# Mutating a nanobody against a TIGR03792 family protein

The target was a TIGR03792 family protein from Rhodobacterales, possibly a single domain of it: MVIEHLTVRVPLSLQAAYLANDAAIWTATLAAQPGFISKETWRDAATPEMLHLIIRWASRDQWKAVPRATLEATESAFAAALGQSIPIQSCTDLDVLTPVA

The starting binder was a 123-residue nanobody (VHH): QVQLVETGGGLVQAGGSLRLSCVASGGVDSILDIGWFRQAPGKERDFVAGILLIVDKTYYQDSVKGRFTISRDNAKNTVYLQMNSLKPEDTAVYYCKAVLPDDDDPDETYDVWGRGTLVTVSS

Modelled complex:
């Protein structure tokens, strides 16, 4: 299991619309992809405009196999619905470590 | 090449209804997203409603939710915009847009636009 960790800066007044459109468009698209497990959104306690998107994939190969055209079409729909484009500030690729018994 | 043709525009009284049609032809099976935009005089082209065909998900600009409905008829390669409770501020040229994967670079996309259909809502 691997983690795709994204950060985005979203003004507080926009966060409700961001979360609603993100769920309806981005999360719906990712949930249809092989290997998607879950997605959570965390607000940074020190910097409330910073959102952390935590996406769990069964494998890195399945995450990286999502067609790029799918990602671009999804982002175009999301930006249109939101009325603006919100750039990704960082993307971190993480392995999930399991303690050895 | 995909081509889009809009029809159904016209003059309507406030509170009335119109149904716009967007007929797609060409390589329509490759369309990833299709929807409607509008442009009022002197303004930028604004999103109205769309269908993300990847997951068959409809989505709307907040100002048209509950009044407008986007739908499709796959047998006719047609996308509809049912516009109810029309207001004078809905007056615009309405454009159909399709998003397709790039023929030369399947990792990229490009847009195809129709020529537009004028909707005028009188008070």
């Amino acid at each position: 299991m691997v983690i795709e960790h994204l950060t985005v800066r979203v003004p507080l007044s926009l966060q409700a619309a961001y979360l609603a459109n993100d769920a309806a468009i981005w999360t719906a698209t990712l949930a249809a992809q092989p290997g998607f497990i879950s997605k959570e959104t965390w607000r940074d306690a020190a910097t409330p405009e910073m959102l952390h998107l935590i996406i769990r994939w069964a494998s890195r190969d399945q995450w990286k196999a999502v067609p790029r055209a799918t990602l671009e079409a999804t982002e175009s729909a999301f930006a249109a619905a939101l009325g603006q484009s919100i750039p990704i500030q960082s993307c971190t690729d993480l392995d999930v470590l399991t303690p050895v018994a | 090449q995909v081509q889009l043709v809009e029809t159904g525009g016209g003059l309507v009284q406030a509170g009335g209804s119109l149904r716009l049609s967007c007929v797609a032809s060409g390589g329509v099976d490759s369309i990833l997203d299709i929807g409607w935009f509008r442009q009022a005089p002197g303004k930028e082209r604004d999103f109205v409603a769309g269908i993300l065909l990847i997951v068959d998900k409809t989505y709307y600009q907040d100002s048209v939710k509950g009044r407008f409905t986007i739908s499709r008829d796959n047998a006719k390669n047609t996308v509809y915009l049912q516009m109810n409770s029309l207001k004078p501020e809905d007056t615009a040229v309405y454009y159909c847009k399709a998003v397709l994967p790039d023929d030369d670079d399947p990792d990229e996309t490009y847009d195809v636009w129709g020529r537009g259909t004028l909707v005028t809502v009188s008070s």

The site lay on two helical stretches of the target, Ala24 to Ala32 and Arg68 to Ala81. It was rich in alanine and threonine, with charged side chains at Arg68 and Glu72. Residues are numbered sequentially along each chain, not by an antibody scheme.

All structures and effects described here came from computation, not from experiment. Every mutation was in the nanobody, and each mutant was built on and compared with the running best, initially the starting sequence.

## Ile54Gln + Thr109Ser

Predicted affinity fell sharply with Ile54Gln + Thr109Ser. In CDR2, Ile54 had packed against target Thr70, whereas glutamine hydrogen-bonded to it. In CDR3, Ser109 kept threonine's hydrogen bonds to target Glu72 and its contact with Ala69, but stopped packing against Glu72. Both mutations gave up nonpolar contact, a plausible cause, though their shares could not be separated.

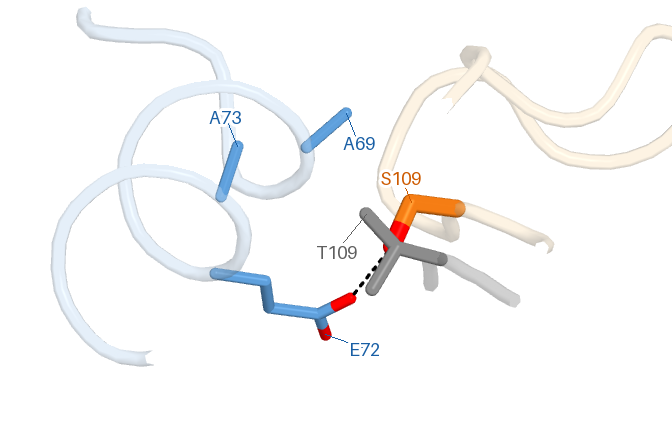
Thr109Ser beside target Ala69, Glu72 and Ala73, with the old side chain in gray, the new one in orange and target residues in blue. The close-ups each come from a single predicted structure, whose polar contacts are dashed; some don't hold up in repeat predictions, and the text doesn't count them.

## Leu32Ile

Leu32Ile, in CDR1, was predicted to be harmful. Isoleucine touched target Ala69 and Ala73 just as leucine had, but the nanobody's Glu108 now sat near target Glu72. Repulsion between those acids may have contributed, as may a poorer fit of a side chain that branches closer to the backbone.

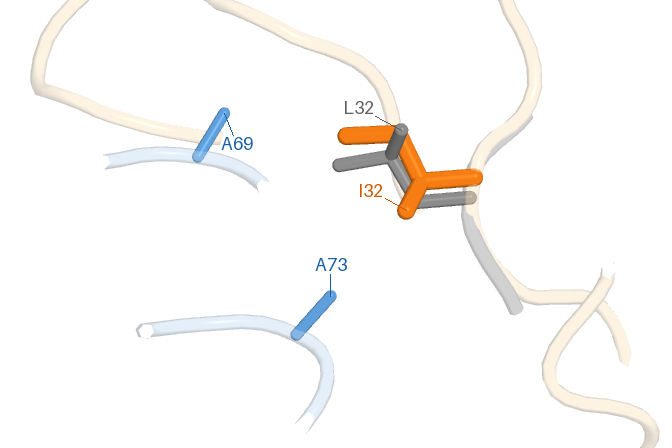
Leu32Ile with target Ala69 and Ala73.

## Val55Gln + Val99Leu

Val55Gln + Val99Leu was predicted to destabilize the complex severely. Val55 in CDR2 had grazed target Ala28, Thr29 and Ala32, and Val99 in CDR3 had grazed Ala73. The mutant could not be placed reliably on the target, and such light original contacts did little to explain why.

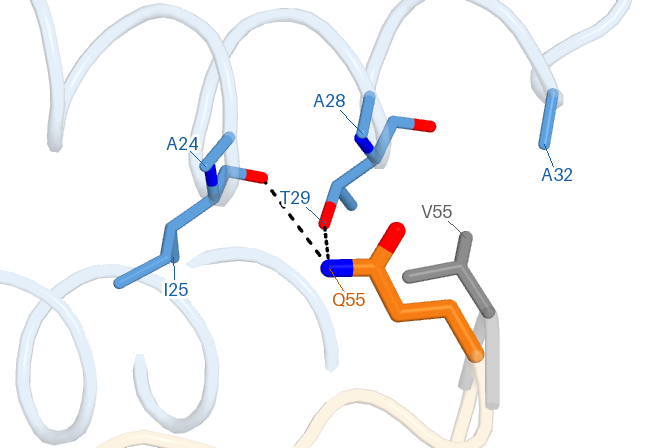
Val55Gln near target Ala28, Thr29 and Ala32.

## Leu32Phe + Ile54Pro + Tyr59Leu

A large drop in predicted affinity followed Leu32Phe + Ile54Pro + Tyr59Leu, and no dependable binding arrangement emerged. Three packing residues changed at once: Leu32 over target Ala69 and Ala73, Ile54 on Thr70, and CDR2's Tyr59 across Ile25, Ala77 and Ala81. Added bulk, proline's backbone constraint or the lost tyrosine ring could each have been responsible.

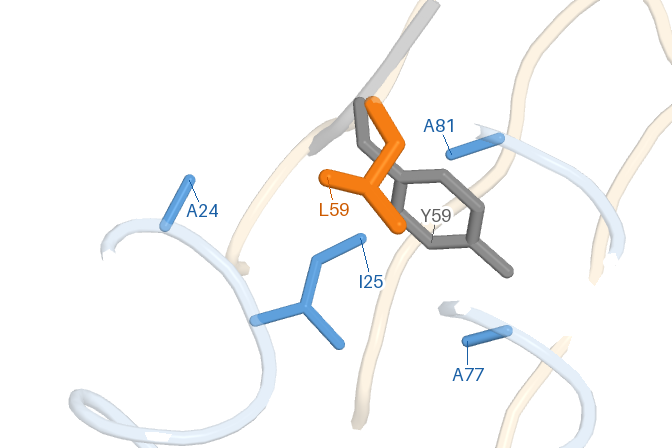
Tyr59Leu, laid onto the earlier design's pose, with target Ile25, Ala77 and Ala81.

## Asp33Gly

Asp33Gly lowered predicted affinity. This CDR1 aspartate had only brushed target Ala77, and glycine made no consistent contact. So little was lost directly that extra backbone flexibility next to the nanobody's Leu32 may have mattered more.

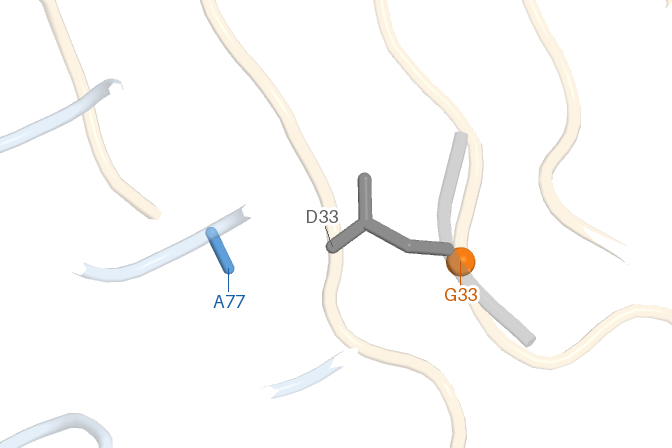
Asp33Gly near target Ala77.

## Leu52Arg

Leu52Arg was predicted to be very harmful. Leu52 in CDR2 had rested on target Ala73 and Thr74, and with arginine the binding mode became uncertain. A long, charged side chain was probably hard to accommodate against these small, uncharged residues.

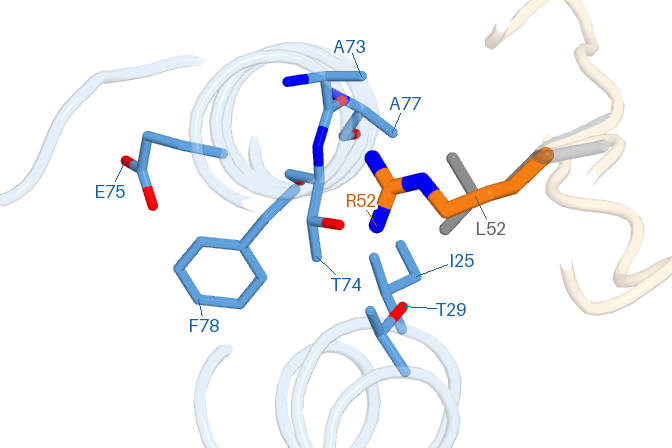
Leu52Arg, overlaid on the earlier design's pose, with target Ala73, Thr74 and Ala77.

## Thr109Lys

Predicted affinity declined with Thr109Lys. Lysine still lay against target Glu72, but lost threonine's contact with Ala69 and both its backbone and side-chain hydrogen bonds to Glu72. Putting a positive charge beside the acid apparently did not make up for the fit of a compact side chain.

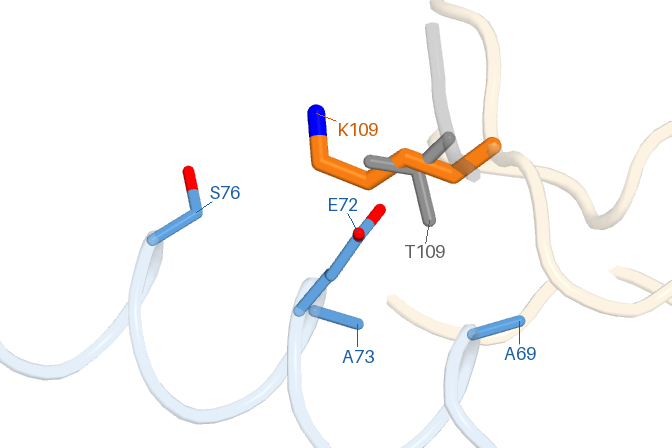
Thr109Lys with target Ala69 and Glu72.

## Tyr59Met

Tyr59Met was predicted to weaken the complex greatly, and left no trustworthy pose. Tyrosine had spanned target Ile25, Ala77 and Ala81, linking the two helical stretches. Methionine is hydrophobic but narrow and flexible, which suggested that this patch needed the broad, rigid ring.

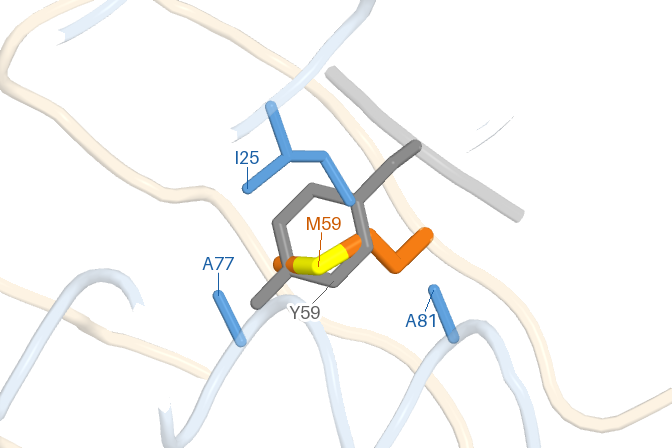
Tyr59Met with target Ile25, Ala77 and Ala81.

## Leu32Gly + Pro101Ile + Asp107Glu

Leu32Gly + Pro101Ile + Asp107Glu brought a steep fall in predicted affinity, with no well-defined complex. Glycine removed the side chain that had covered target Ala69 and Ala73. In CDR3, Pro101 had skimmed Ala69 and Asp107 had lain against Arg68. Losing leucine's packing was an obvious suspect, but the two CDR3 mutations could also have reshaped that loop.

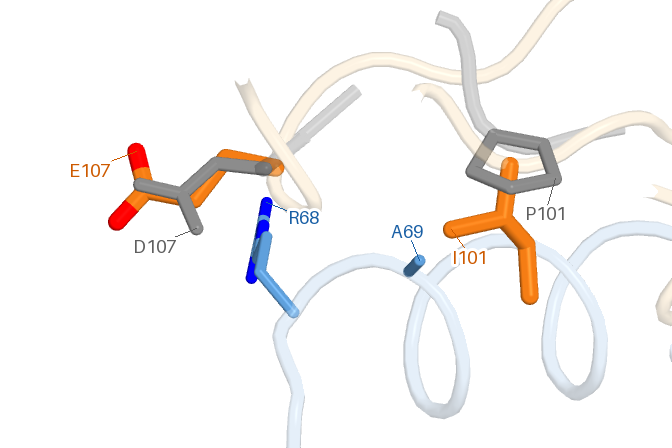
Asp107Glu and Pro101Ile near target Arg68 and Ala69.

## Leu32Tyr

Leu32Tyr was predicted to destabilize the complex. The ring still reached target Ala69 and Ala73, but other contacts moved: the nanobody's Lys57 shifted from target Ala24 to Ala28, and its Thr109 lost the side-chain hydrogen bond to Glu72. The larger residue seemed to fit only by displacing the rest of the interface.

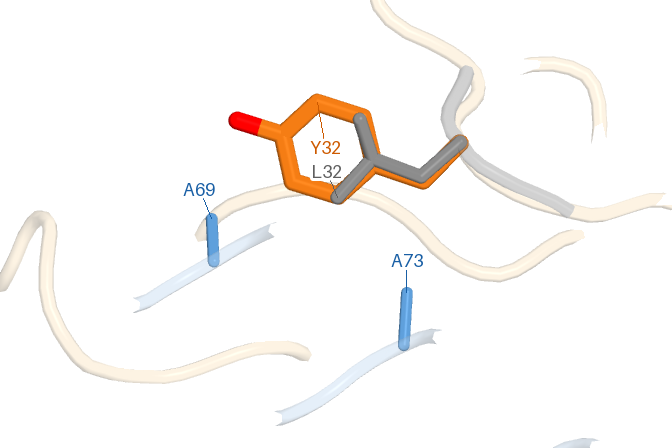
Leu32Tyr against target Ala69 and Ala73.

## Asp107Tyr

With Asp107Tyr, predicted affinity dropped a long way and the nanobody's position became unclear. Aspartate had packed against target Arg68, where its negative charge was a natural complement. Tyrosine removed that charge and added bulk, and either could have upset this part of CDR3.

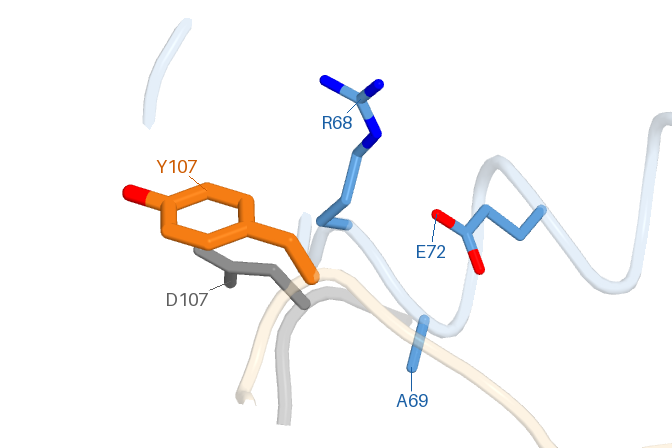
Asp107Tyr near target Arg68, Ala69 and Glu72.

## Thr109Ile

Thr109Ile raised predicted affinity and became the running best. Isoleucine kept the packing against target Ala69 and Glu72, although threonine's hydrogen bonds to Glu72 were gone. Both side chains branch at the beta carbon, but isoleucine offers more hydrocarbon. Covering alanine's methyl group and glutamate's nonpolar stem was apparently worth more than the hydroxyl.

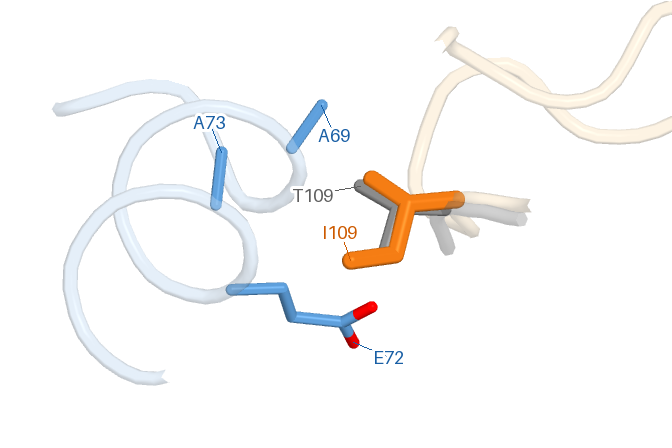
Thr109Ile with target Ala69, Glu72 and Ala73.

## Val55Ile + Asp103Glu

Val55Ile + Asp103Glu was predicted to be helpful, and both mutations were carried forward. In the running best, Val55 had packed on target Thr29, and the longer isoleucine reached Ala28 as well. Position 103 in CDR3 had no lasting target contact with either acid. The added packing was the likelier source of the gain, though neither mutation was tested alone.

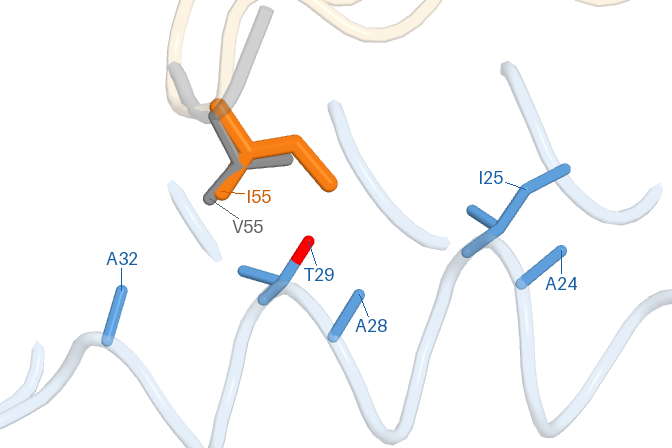
Val55Ile beside target Ala28 and Thr29.

## Val99Ile + Pro106Glu + Glu108Asp

Val99Ile + Pro106Glu + Glu108Asp was predicted to stabilize the complex, and all three joined the running best. Ile99 added a light touch on target Ser76 to the one on Ala73. Glu106 grazed Ala69 as proline had, and Asp108 remained near the like-charged Glu72.

Elsewhere, the nanobody's Leu52 gained packing on target Ala77, and its Ile109 formed a backbone hydrogen bond to Glu72. This suggested a better-seated interface overall, without singling out any one mutation.

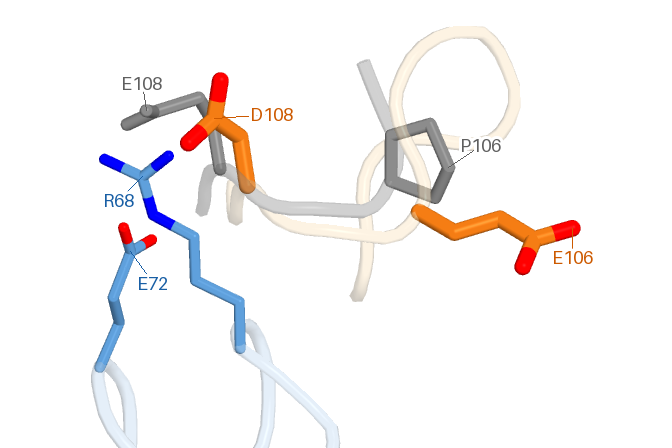
Glu108Asp and Pro106Glu near target Arg68 and Glu72.

## Leu32Trp + Ile109Leu

Predicted affinity plunged with Leu32Trp + Ile109Leu, and no reliable pose remained. Both original residues had packed on target Ala69, with Leu32 also covering Ala73 and Ile109 engaging Glu72. Tryptophan may have crowded this shared patch, in line with the earlier tyrosine result, but the altered branching at 109 could have contributed too.

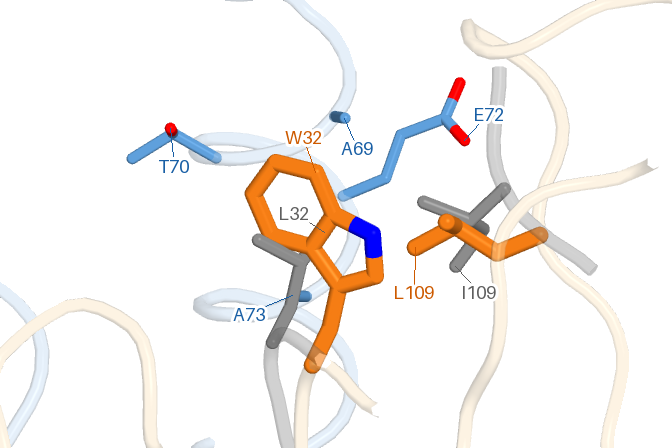
Ile109Leu and Leu32Trp with target Ala69, Glu72 and Ala73.

## Ile55Val + Ile99Leu + Ile109Thr

Ile55Val + Ile99Leu + Ile109Thr was predicted to be strongly harmful. Val55 kept target Thr29 but lost Ala28. Leu99 pressed more firmly on Ala73 and no longer touched Ser76, while Thr109 regained its side-chain hydrogen bond to Glu72. Two of these mutations reversed changes from earlier improved mutants, so lost hydrophobic surface was a reasonable explanation. Leu99 was also suspect, having now appeared in two very poor mutants.

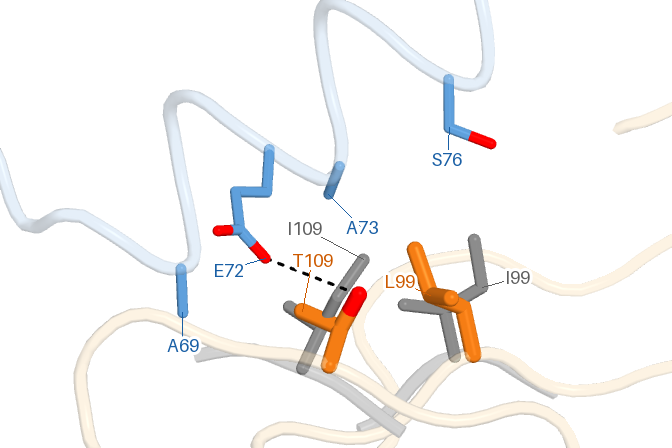
Ile109Thr and Ile99Leu with target Ala69, Glu72, Ala73 and Ser76.

## Glu106Asp + Asp108Glu + Ile109Val

Glu106Asp + Asp108Glu + Ile109Val was predicted to be harmless but no real improvement, so the running best stayed. Asp106 lost the faint contact with target Ala69, and Glu108 lightly touched Ala69 and Glu72. Val109 preserved isoleucine's packing on both and the backbone hydrogen bond to Glu72. In this combination at least, a smaller beta-branched hydrophobe seemed sufficient.

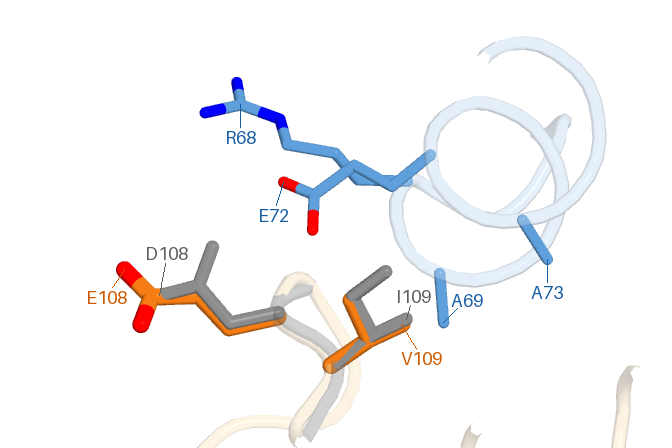
Ile109Val and Asp108Glu near target Arg68, Ala69 and Glu72.

## Tyr59Asp

Tyr59Asp cut predicted affinity drastically and left the binding geometry unresolved. In the running best, the ring had covered target Ala77 and Ala81. Aspartate is much shorter, and alanine side chains offer its charge no partner. Like the methionine result, this pointed to a need for a broad, mostly nonpolar surface.

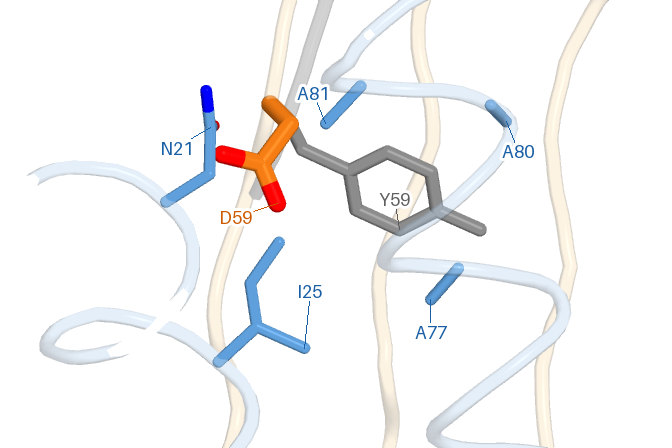
Tyr59Asp near target Ile25, Ala77 and Ala81.

## Lys57Leu

Lys57Leu, in CDR2, reduced predicted affinity. Lysine had made only glancing contact with target Ala24 and Ile25, whereas leucine packed against Ile25. However, the nanobody's Leu52 lost target Ala77 and its Tyr59 lost Ala81. The new hydrophobic contact seemed to come at the expense of more useful ones on the other helical stretch.

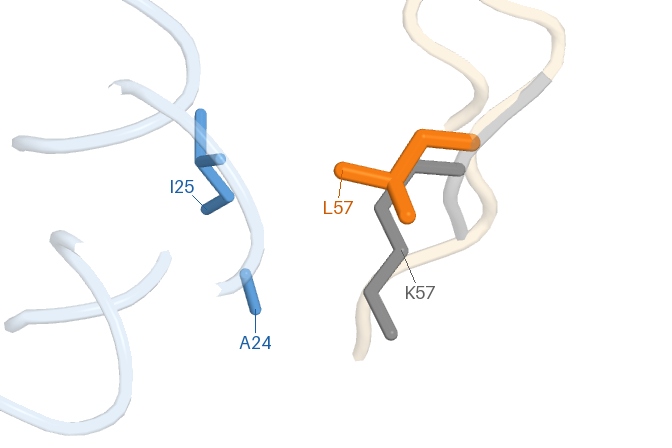
Lys57Leu with target Ala24 and Ile25.

## The resulting design

The overall best carried Val55Ile + Val99Ile + Asp103Glu + Pro106Glu + Glu108Asp + Thr109Ile: QVQLVETGGGLVQAGGSLRLSCVASGGVDSILDIGWFRQAPGKERDFVAGILLIIDKTYYQDSVKGRFTISRDNAKNTVYLQMNSLKPEDTAVYYCKAILPDEDDEDDIYDVWGRGTLVTVSS

Its interface was modelled with confidence, and its predicted affinity was far above that of the starting nanobody.

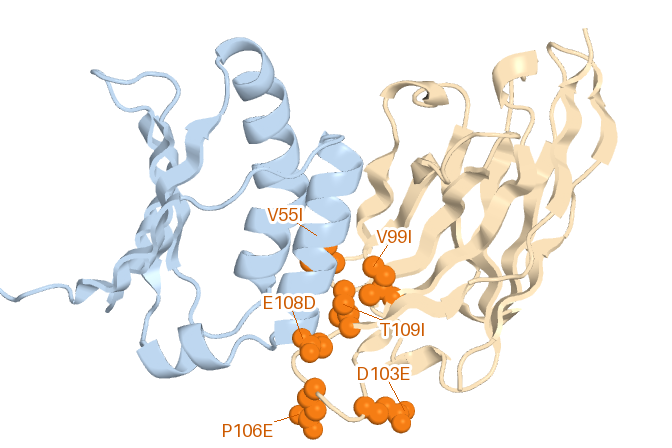
The final complex, with the target in pale blue, the nanobody in pale orange and the side chains that differ from the start as orange spheres.

## What this target wants from a binder

The predictions favored closely fitted nonpolar side chains over this alanine-rich surface. Nanobody Leu32 covered target Ala69 and Ala73, Leu52 covered Ala73, Thr74 and Ala77, and Tyr59 laid its ring across Ala77 and Ala81. Every mutant that replaced one of these three was predicted to bind less well. Nanobody Ile54 on target Thr70 and framework Phe47 on Ala80 added further packing, though Ile54 was never changed alone and Phe47 was never changed at all.

At binder position 109, the models preferred a beta-branched hydrophobe against target Ala69 and Glu72: isoleucine, or possibly valine. Isoleucine at 55, reaching target Ala28 and Thr29, and isoleucine at 99 were also favored, but only as parts of combinations. Asp107 was best kept beside target Arg68. The binder's Asp108 still sat near target Glu72, a possible repulsion that was never tested with a neutral residue.

The predictions argued against aromatic bulk at binder position 32 or 107, glycine at 33, positive charge at 52 or 109, and loss of the ring at 59. They also disfavored leucine at 57, where local packing came with losses elsewhere. Above all, they favored modest additions of hydrocarbon that left the existing contacts on target Ala69 to Ala81 in place.